Editing a minibinder against a STAS/SEC14 domain protein

The starting design was a 72-residue, three-helix minibinder directed at a STAS/SEC14 domain-containing protein from Chryseolinea soli.

Target sequence: MQLFFETDYIIISYDKANQVLVGKWKIAPTSAEFREGMNSLIAAMEHFKTGKILTDTTYLGTIHPNDQRWSATEWKQRATKVGYSKIAIIIPADVFTQMAVEDTINQLESPLLFAYFNNTEDAIDWIK

Starting binder: QASRLVRQLLSQPRSSAGRLEVLQQHYEFLYYRFFGPLPDPPPREAEDVTPEQREEIRRTLDELRELIRENQ

In silico complex, binder last:
Amino acid sequence: MQLFFETDYIIISYDKANQVLVGKWKIAPTSAEFREGMNSLIAAMEHFKTGKILTDTTYLGTIHPNDQRWSATEWKQRATKVGYSKIAIIIPADVFTQMAVEDTINQLESPLLFAYFNNTEDAIDWIK
Amino acid sequence: QASRLVRQLLSQPRSSAGRLEVLQQHYEFLYYRFFGPLPDPPPREAEDVTPEQREEIRRTLDELRELIRENQ
Repeated sequence: MQLFFETDYIIISYDKANQVLVGKWKIAPTSAEFREGMNSLIAAMEHFKTGKILTDTTYLGTIHPNDQRWSATEWKQRATKVGYSKIAIIIPADVFTQMAVEDTINQLESPLLFAYFNNTEDAIDWIK
Repeated sequence: QASRLVRQLLSQPRSSAGRLEVLQQHYEFLYYRFFGPLPDPPPREAEDVTPEQREEIRRTLDELRELIRENQ
């Protein structure tokens, strides 16, 4: 694993063997922190030339409807331009956060390959 | 006893201002997701929540509202 970006609220690393970005939300972010972390995922995809993301949302908090819409519009458009293609999601521990993540994913319009997992090993097996 | 979401949020290291913002975000998500205006186009059946889930949502909203007041 090669570290790309780390703050109090997210860590982003690159798994070179599987060519997968691994993002882990360390705490529930504010709106600004959420958007900064999502933008850093775009920067990482561009830097490592991969469109495959594994995101661990175990400790993510709910996502505000404005941030869900931003994710499905502005973020998705920019991410697609740098090769975003596939996301594996480690499900949140909290059921309301699970709903927020699902709401966000369901708002994406283009075909995006996505799947939900209870653990990292299964997510890597699927996305690699 | 505090809900799982509230316990998670309170256990996380944050400044007082950051904690208030996160609490407000979660309150607004729950309120608009379950009690806010119906989406456009015209209303369809809401996603099913059990009576137990609806009570948990209401309790969580009450807890968040109190915490927001305490942190202002």

The binder's second helix lay across the target, from Thr30 past the Thr62 loop to the helix bearing Phe96 and Asp103. The binder's first loop met target Ile27 and Glu33, while its first and third helices touched target Asp94 and Phe96, respectively. All structures and binding outcomes here were computed, and none was measured.

1. The first edit, I57Y, replaced a third-helix isoleucine resting on target Phe96. Predicted binding was essentially unchanged, and the starting design remained the current lead. Tyrosine still met Phe96, which gained contact with binder Phe34 but lost it with binder Glu56, perhaps an even trade.

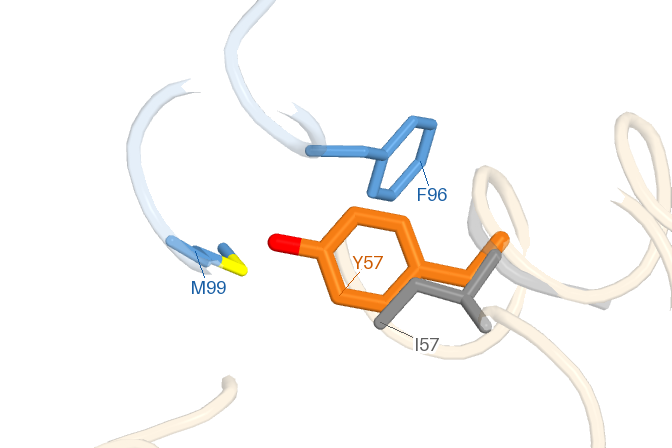
I57Y beside target Phe96 and Met99, with the old side chain gray, the new one orange and target residues blue. These views use one predicted model apiece and draw its polar contacts as dashes; the discussion ignores those that don't recur across predictions.

2. E28Q neutralized a second-helix glutamate that lay against target His64 and hydrogen-bonded to it. The predicted effect was negative. Glutamine only grazed the histidine, and binder Phe29 lost target Phe96. A carboxylate probably suited His64 better, being a stronger hydrogen-bond acceptor than an amide.

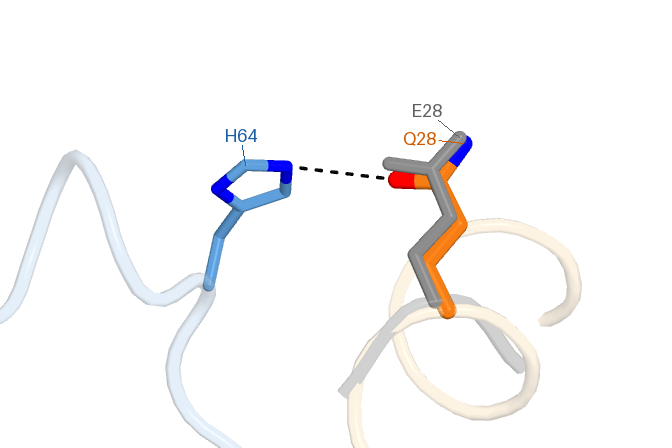
E28Q beside target His64.

3. In the first loop, Q12I replaced a glutamine that touched target Ile27 and hydrogen-bonded to the target backbone at Ala28 and Tyr59. The calculation disfavored it. Isoleucine kept the Ile27 contact, but its hydrocarbon side chain could not supply those bonds, a likely cause. Binder Arg14 also lost target Ile27, and binder Phe29 lost target Phe96.

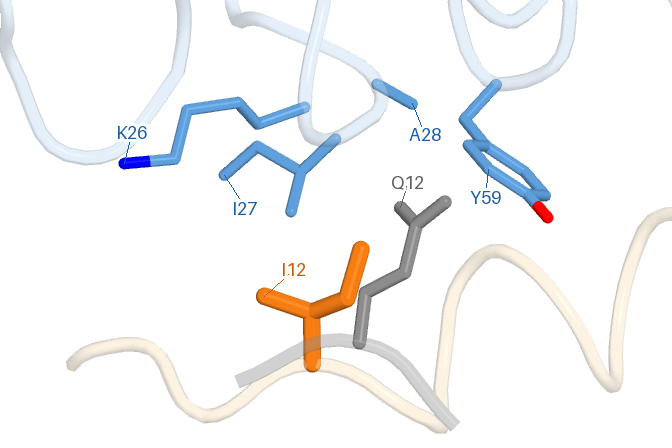
Q12I with target Lys26, Ile27, Ala28 and Tyr59.

4. This step combined L5V, E21H, E28V and R33Q, whose original residues met target Asp94, Thr30, His64 and Asp103, respectively. Predicted binding was far weaker, and the model found no reliable placement. Removing the His64 hydrogen bond and Asp103 salt bridge may have contributed, though no single edit could be blamed.

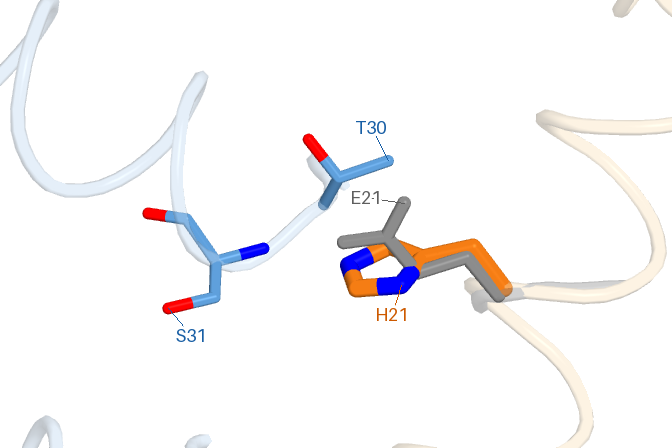
E21H near target Thr30 and Ser31, with the variant overlaid on the current lead's pose.

5. E21K reversed the charge of a second-helix glutamate lying against target Thr30. It was predicted to impair binding. Lysine still touched Thr30, so the contacts did not explain the decline.

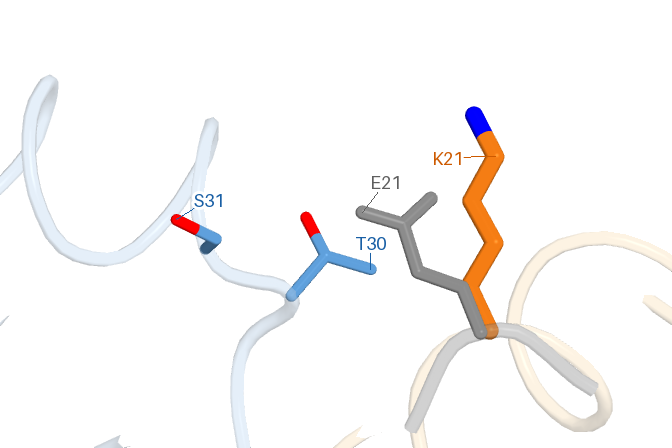
E21K beside target Thr30 and Ser31.

6. On the first helix, R4E replaced an arginine that just brushed target Ala93. The predicted effect was neutral, and the edit was not kept. Glutamate touched target Asp94, and the backbone of binder Leu5 hydrogen-bonded to that residue. Repulsion between the acids may have offset these gains.

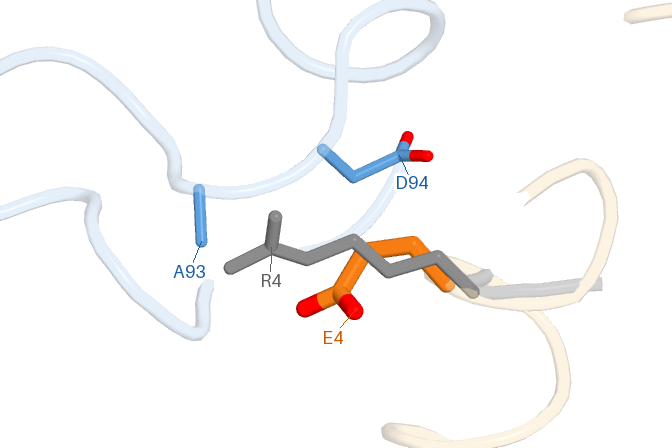
R4E beside target Ala93 and Asp94.

7. F29L removed a second-helix aromatic ring nestled among target Thr62, Pro65, Phe96, Met99 and Ala100. By the model, this variant was much less likely to bind. Leucine reached only target Thr62, Ile63 and Pro65, while binder His26 and Glu28 lost hydrogen bonds. The larger ring apparently bridged the target's loop and helix in a way leucine could not.

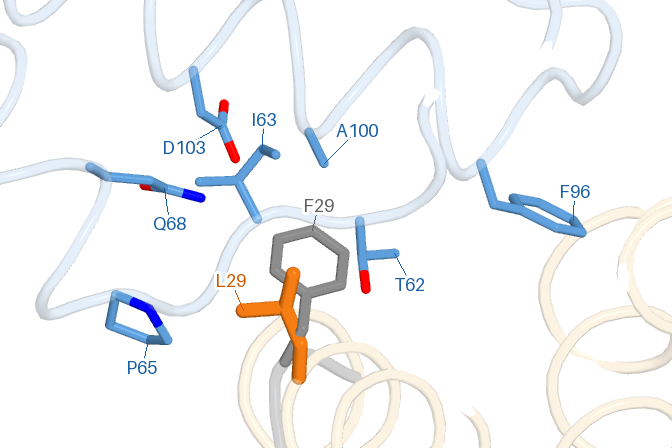
F29L among target Thr62, Ile63, Pro65, Phe96 and Ala100.

8. L5A, Q12M, R14L and F34K came together. Binder Leu5 had touched target Asp94, and binder Phe34 target Met99. Binder Gln12 and Arg14 had hydrogen-bonded to the target backbone, with Arg14 also pairing with target Glu33. The calculation strongly disfavored the combination. No dependable pose emerged, possibly because polar anchors and nonpolar packing were removed at once.

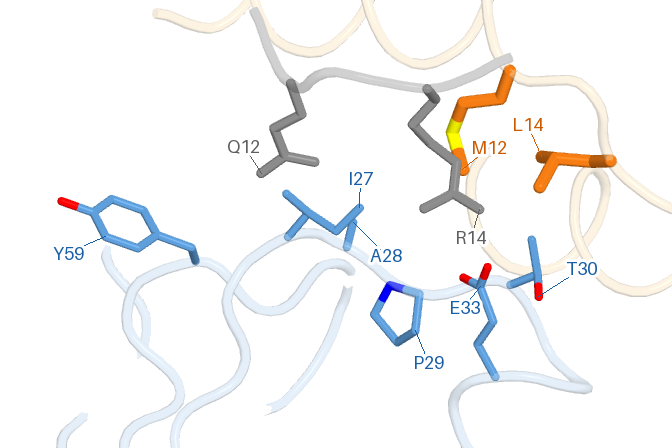
R14L and Q12M near target Ile27, Ala28, Glu33 and Tyr59, overlaid on the current lead's pose.

9. E21R put arginine in place of the glutamate against target Thr30. The predicted effect was strongly negative, and the binder's placement became uncertain. Together with E21K, this suggested that a long, positive side chain was unwelcome here.

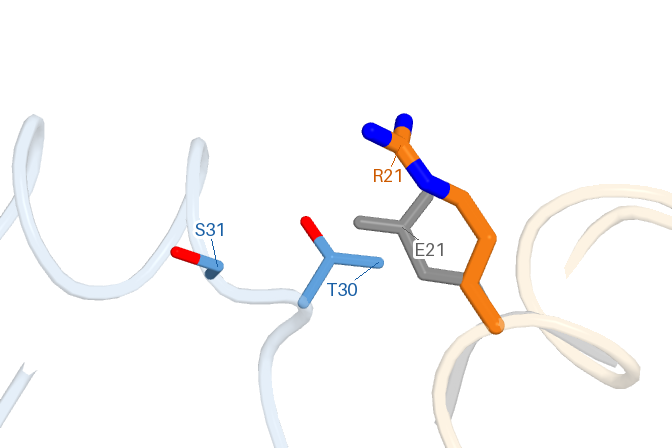
E21R near target Thr30 and Ser31, overlaid on the current lead's pose.

10. F29H substituted a smaller, polar ring for the phenylalanine spanning target Thr62, Pro65, Phe96, Met99 and Ala100. Predicted binding was weaker. Histidine hydrogen-bonded to target Thr62, Gln68 and the Ile63 backbone, but like leucine it lost Phe96 and Met99. The new polar bonds seemingly could not repay that hydrophobic packing.

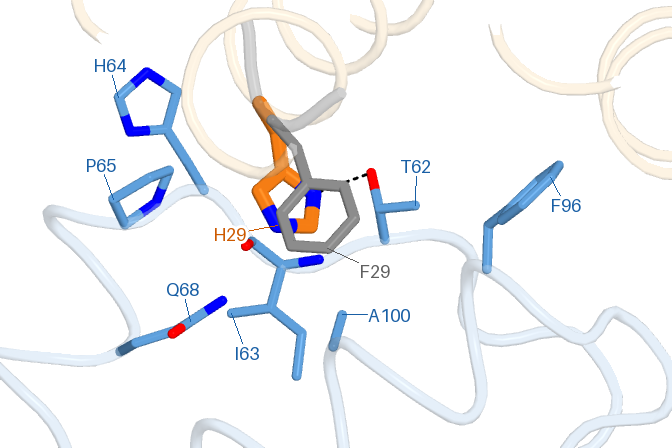
F29H among target Thr62, Ile63, Pro65, Gln68 and Phe96.

11. P13E replaced a first-loop proline that skimmed target Ile27. Predicted binding stayed about level, and the current lead stood. Glutamate made equally little contact, consistent with a tolerant position at the rim.

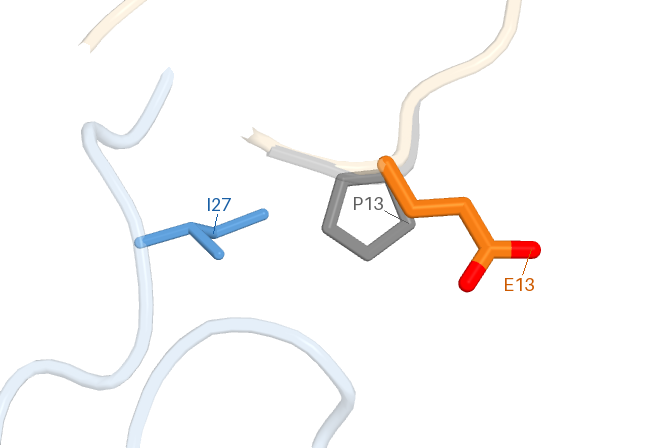
P13E beside target Ile27.

12. This step joined R4M, L5K, R14N and V22T. The original residues had, respectively, brushed target Ala93, touched Asp94, bonded to Ala28 and Glu33, and rested on Thr30. The set was predicted to impair binding. The binder shifted, its Asn14 retained only target Ile27, and its Gln12 and His26 lost bonds to the target backbone. Lost anchoring was a plausible cause, though the edits were not separated.

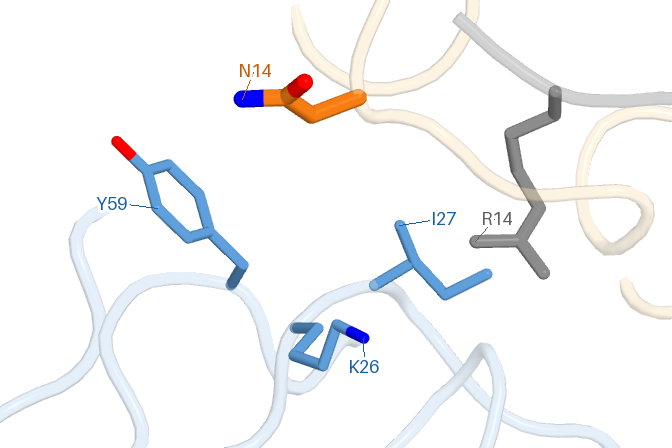
R14N near target Lys26, Ile27 and Tyr59, with the old binder overlaid on the new pose.

13. H26D replaced a second-helix histidine that lay against target Gly61 and Thr62 and hydrogen-bonded to the latter. Predicted binding was stronger, and this variant became the current lead. Aspartate kept a hydrogen bond to Thr62, while binder Leu5 gained contact with Thr62 and a backbone bond to target Asp94, and binder Gln8 met target Tyr59. The shorter side chain may have let the first helix settle closer.

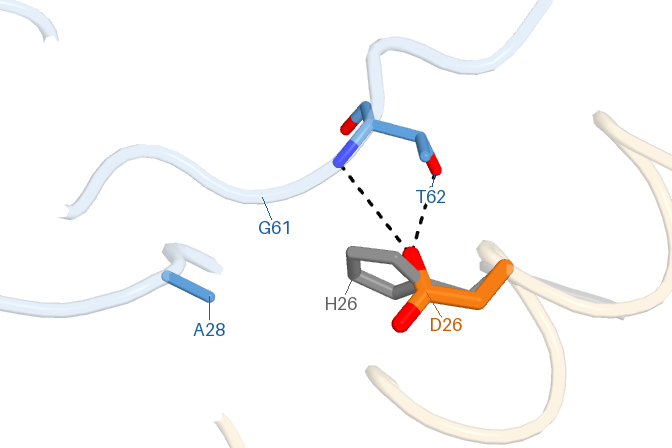
H26D with target Ala28, Gly61 and Thr62.

14. I57A trimmed the third-helix isoleucine on target Phe96 to a methyl group. The calculation favored it, and it joined H26D in the current lead. Alanine still touched Phe96, and binder Phe34 now did too. Tyrosine had brought that same Phe34 contact without benefit, so the advantage perhaps lay in giving Phe96 room while preserving its contact with binder Glu56.

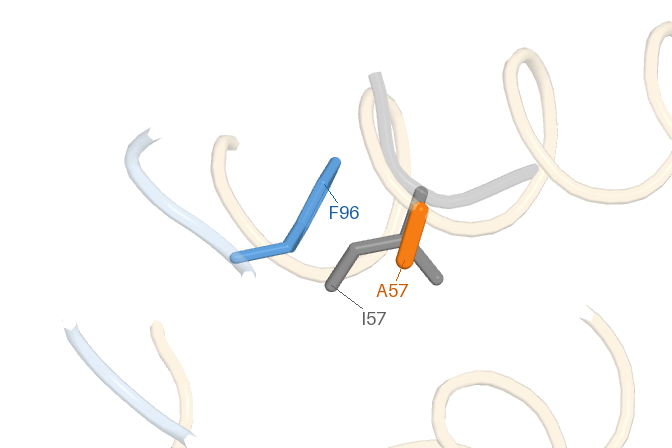
I57A beside target Phe96.

15. R14Y replaced the loop arginine that touched target Ile27, hydrogen-bonded to the Ala28 backbone and formed a salt bridge with Glu33. Predicted binding fell sharply, and the model could not place the binder with confidence. Uncharged tyrosine could not reproduce the salt bridge, which probably helped to locate this loop.

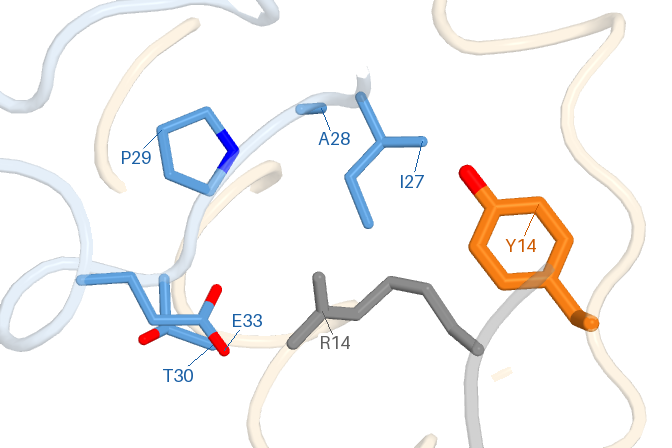
R14Y near target Ile27, Ala28 and Glu33, overlaid on the current lead's pose.

16. R4N, E21R, D26E and F29H were made together. The outgoing residues had met, in order, target Ala93 and Asp94, Thr30, Thr62, and the patch around Pro65 and Phe96. The model judged the variant far less likely to bind and gave no trustworthy pose. E21R and F29H had each been disfavored alone and probably contributed, while the effects of R4N and D26E remained unknown.

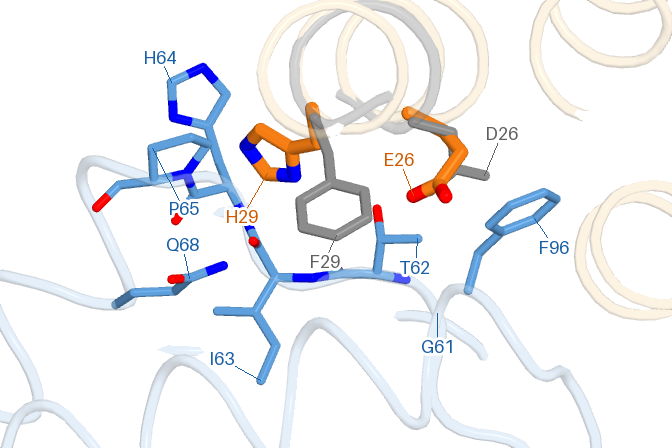
F29H and D26E near target Thr62, His64, Pro65 and Phe96, overlaid on the current lead's pose.

17. P13N, P37I, P41N and R65A replaced three loop prolines and a third-helix arginine. Binder Pro13 had grazed target Ile27, and the others had made no lasting contact. The predicted effect was positive, and all four edits entered the current lead. Of the new residues, only Asn41 engaged firmly, hydrogen-bonding to target Asn66 and Arg69. Binder Tyr32 and Leu38 also met target Pro65, and binder Arg44 paired with target Asp103. Removing prolines may have freed the second loop to approach, but this step could not apportion credit.

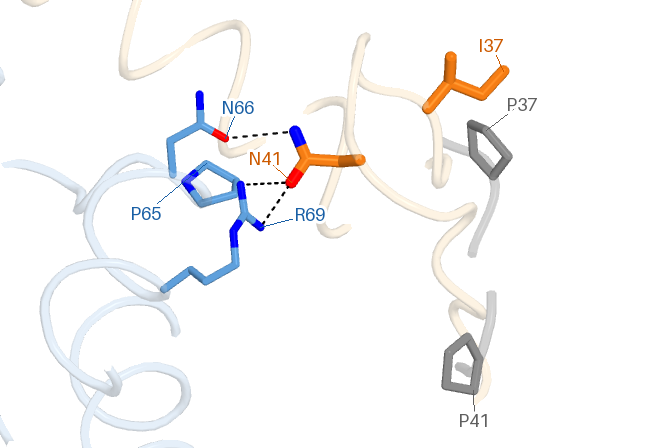
P41N and P37I with target Pro65, Asn66 and Arg69, the old binder overlaid on the new pose.

18. N41P restored proline in place of the asparagine bonded to target Asn66 and Arg69. It was predicted to impair binding severely, leaving no reliable pose. This isolated Asn41 as important in the current lead, probably for its amide hydrogen bonds or its freer backbone. Earlier designs had docked with Pro41, so its cost apparently depended on the accompanying edits.

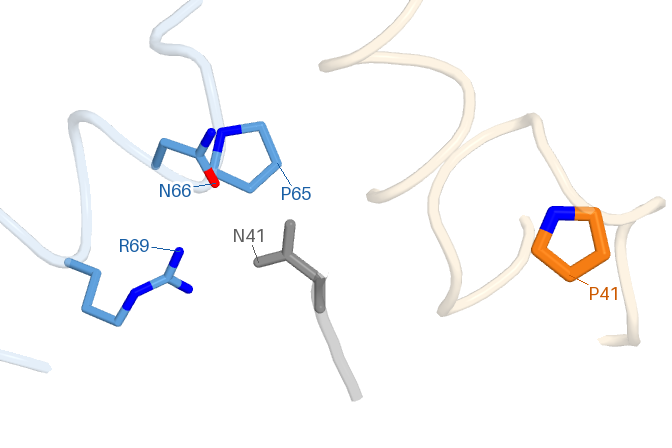
N41P near target Pro65, Asn66 and Arg69, overlaid on the current lead's pose.

19. L38D placed an acid where a second-loop leucine had rested on target Pro65. The calculation disfavored it, and it was dropped. Aspartate only brushed target Pro65 and Asn66, although the backbone of binder Asp40 gained a bond to target Arg69. Proline's nonpolar ring was probably better covered by leucine.

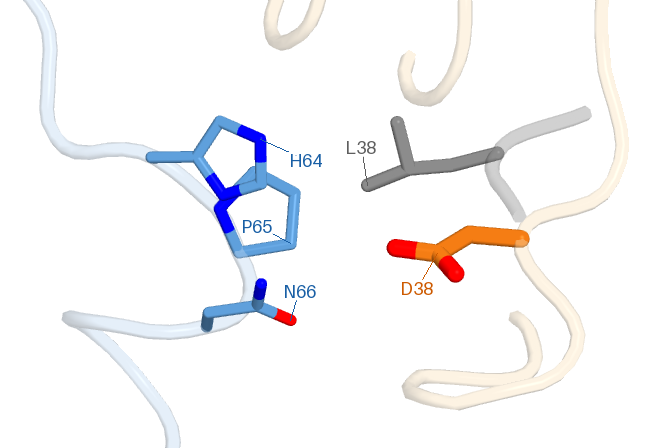
L38D beside target His64, Pro65 and Asn66.

The best design overall came from step 17 and carried P13N, H26D, P37I, P41N, I57A and R65A. Its predicted binding was far stronger than the starting design's, and its interface was modelled with confidence.

Final binder: QASRLVRQLLSQNRSSAGRLEVLQQDYEFLYYRFFGILPDNPPREAEDVTPEQREEARRTLDELAELIRENQ

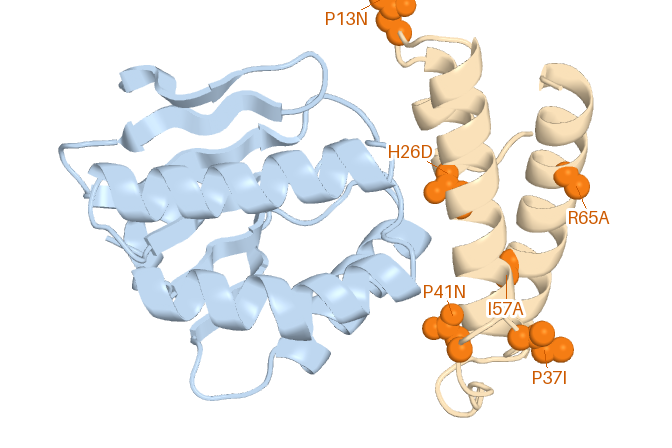
The final complex, with the target pale blue, the binder pale orange and side chains that differ from the start as orange spheres.

Against this target, the predictions favored a hydrophobic center surrounded by polar anchors. At the center, binder Phe29 bridged target Pro65, Phe96 and Met99. Binder Leu30, Phe34 and a small Ala57 gathered around target Phe96, and the binder's nonpolar Leu38 covered target Pro65. The favored anchors were binder Gln12 on the target backbone, Arg14 against target Glu33, a short acidic Asp26 at target Thr62, Glu28 at target His64, and the Asn41 amide at target Asn66 and Arg69. Binder Arg33 and Arg44 paired with target Asp103, though neither was tested alone.

On the binder, the predictions argued against a smaller or polar residue at 29, positive charge at 21, an acid at 38, proline at 41 in the remodelled loop, and loss of the bonding groups at 12, 14 or 28. Extra hydrogen bonds were not favored where they came at the expense of hydrophobic packing.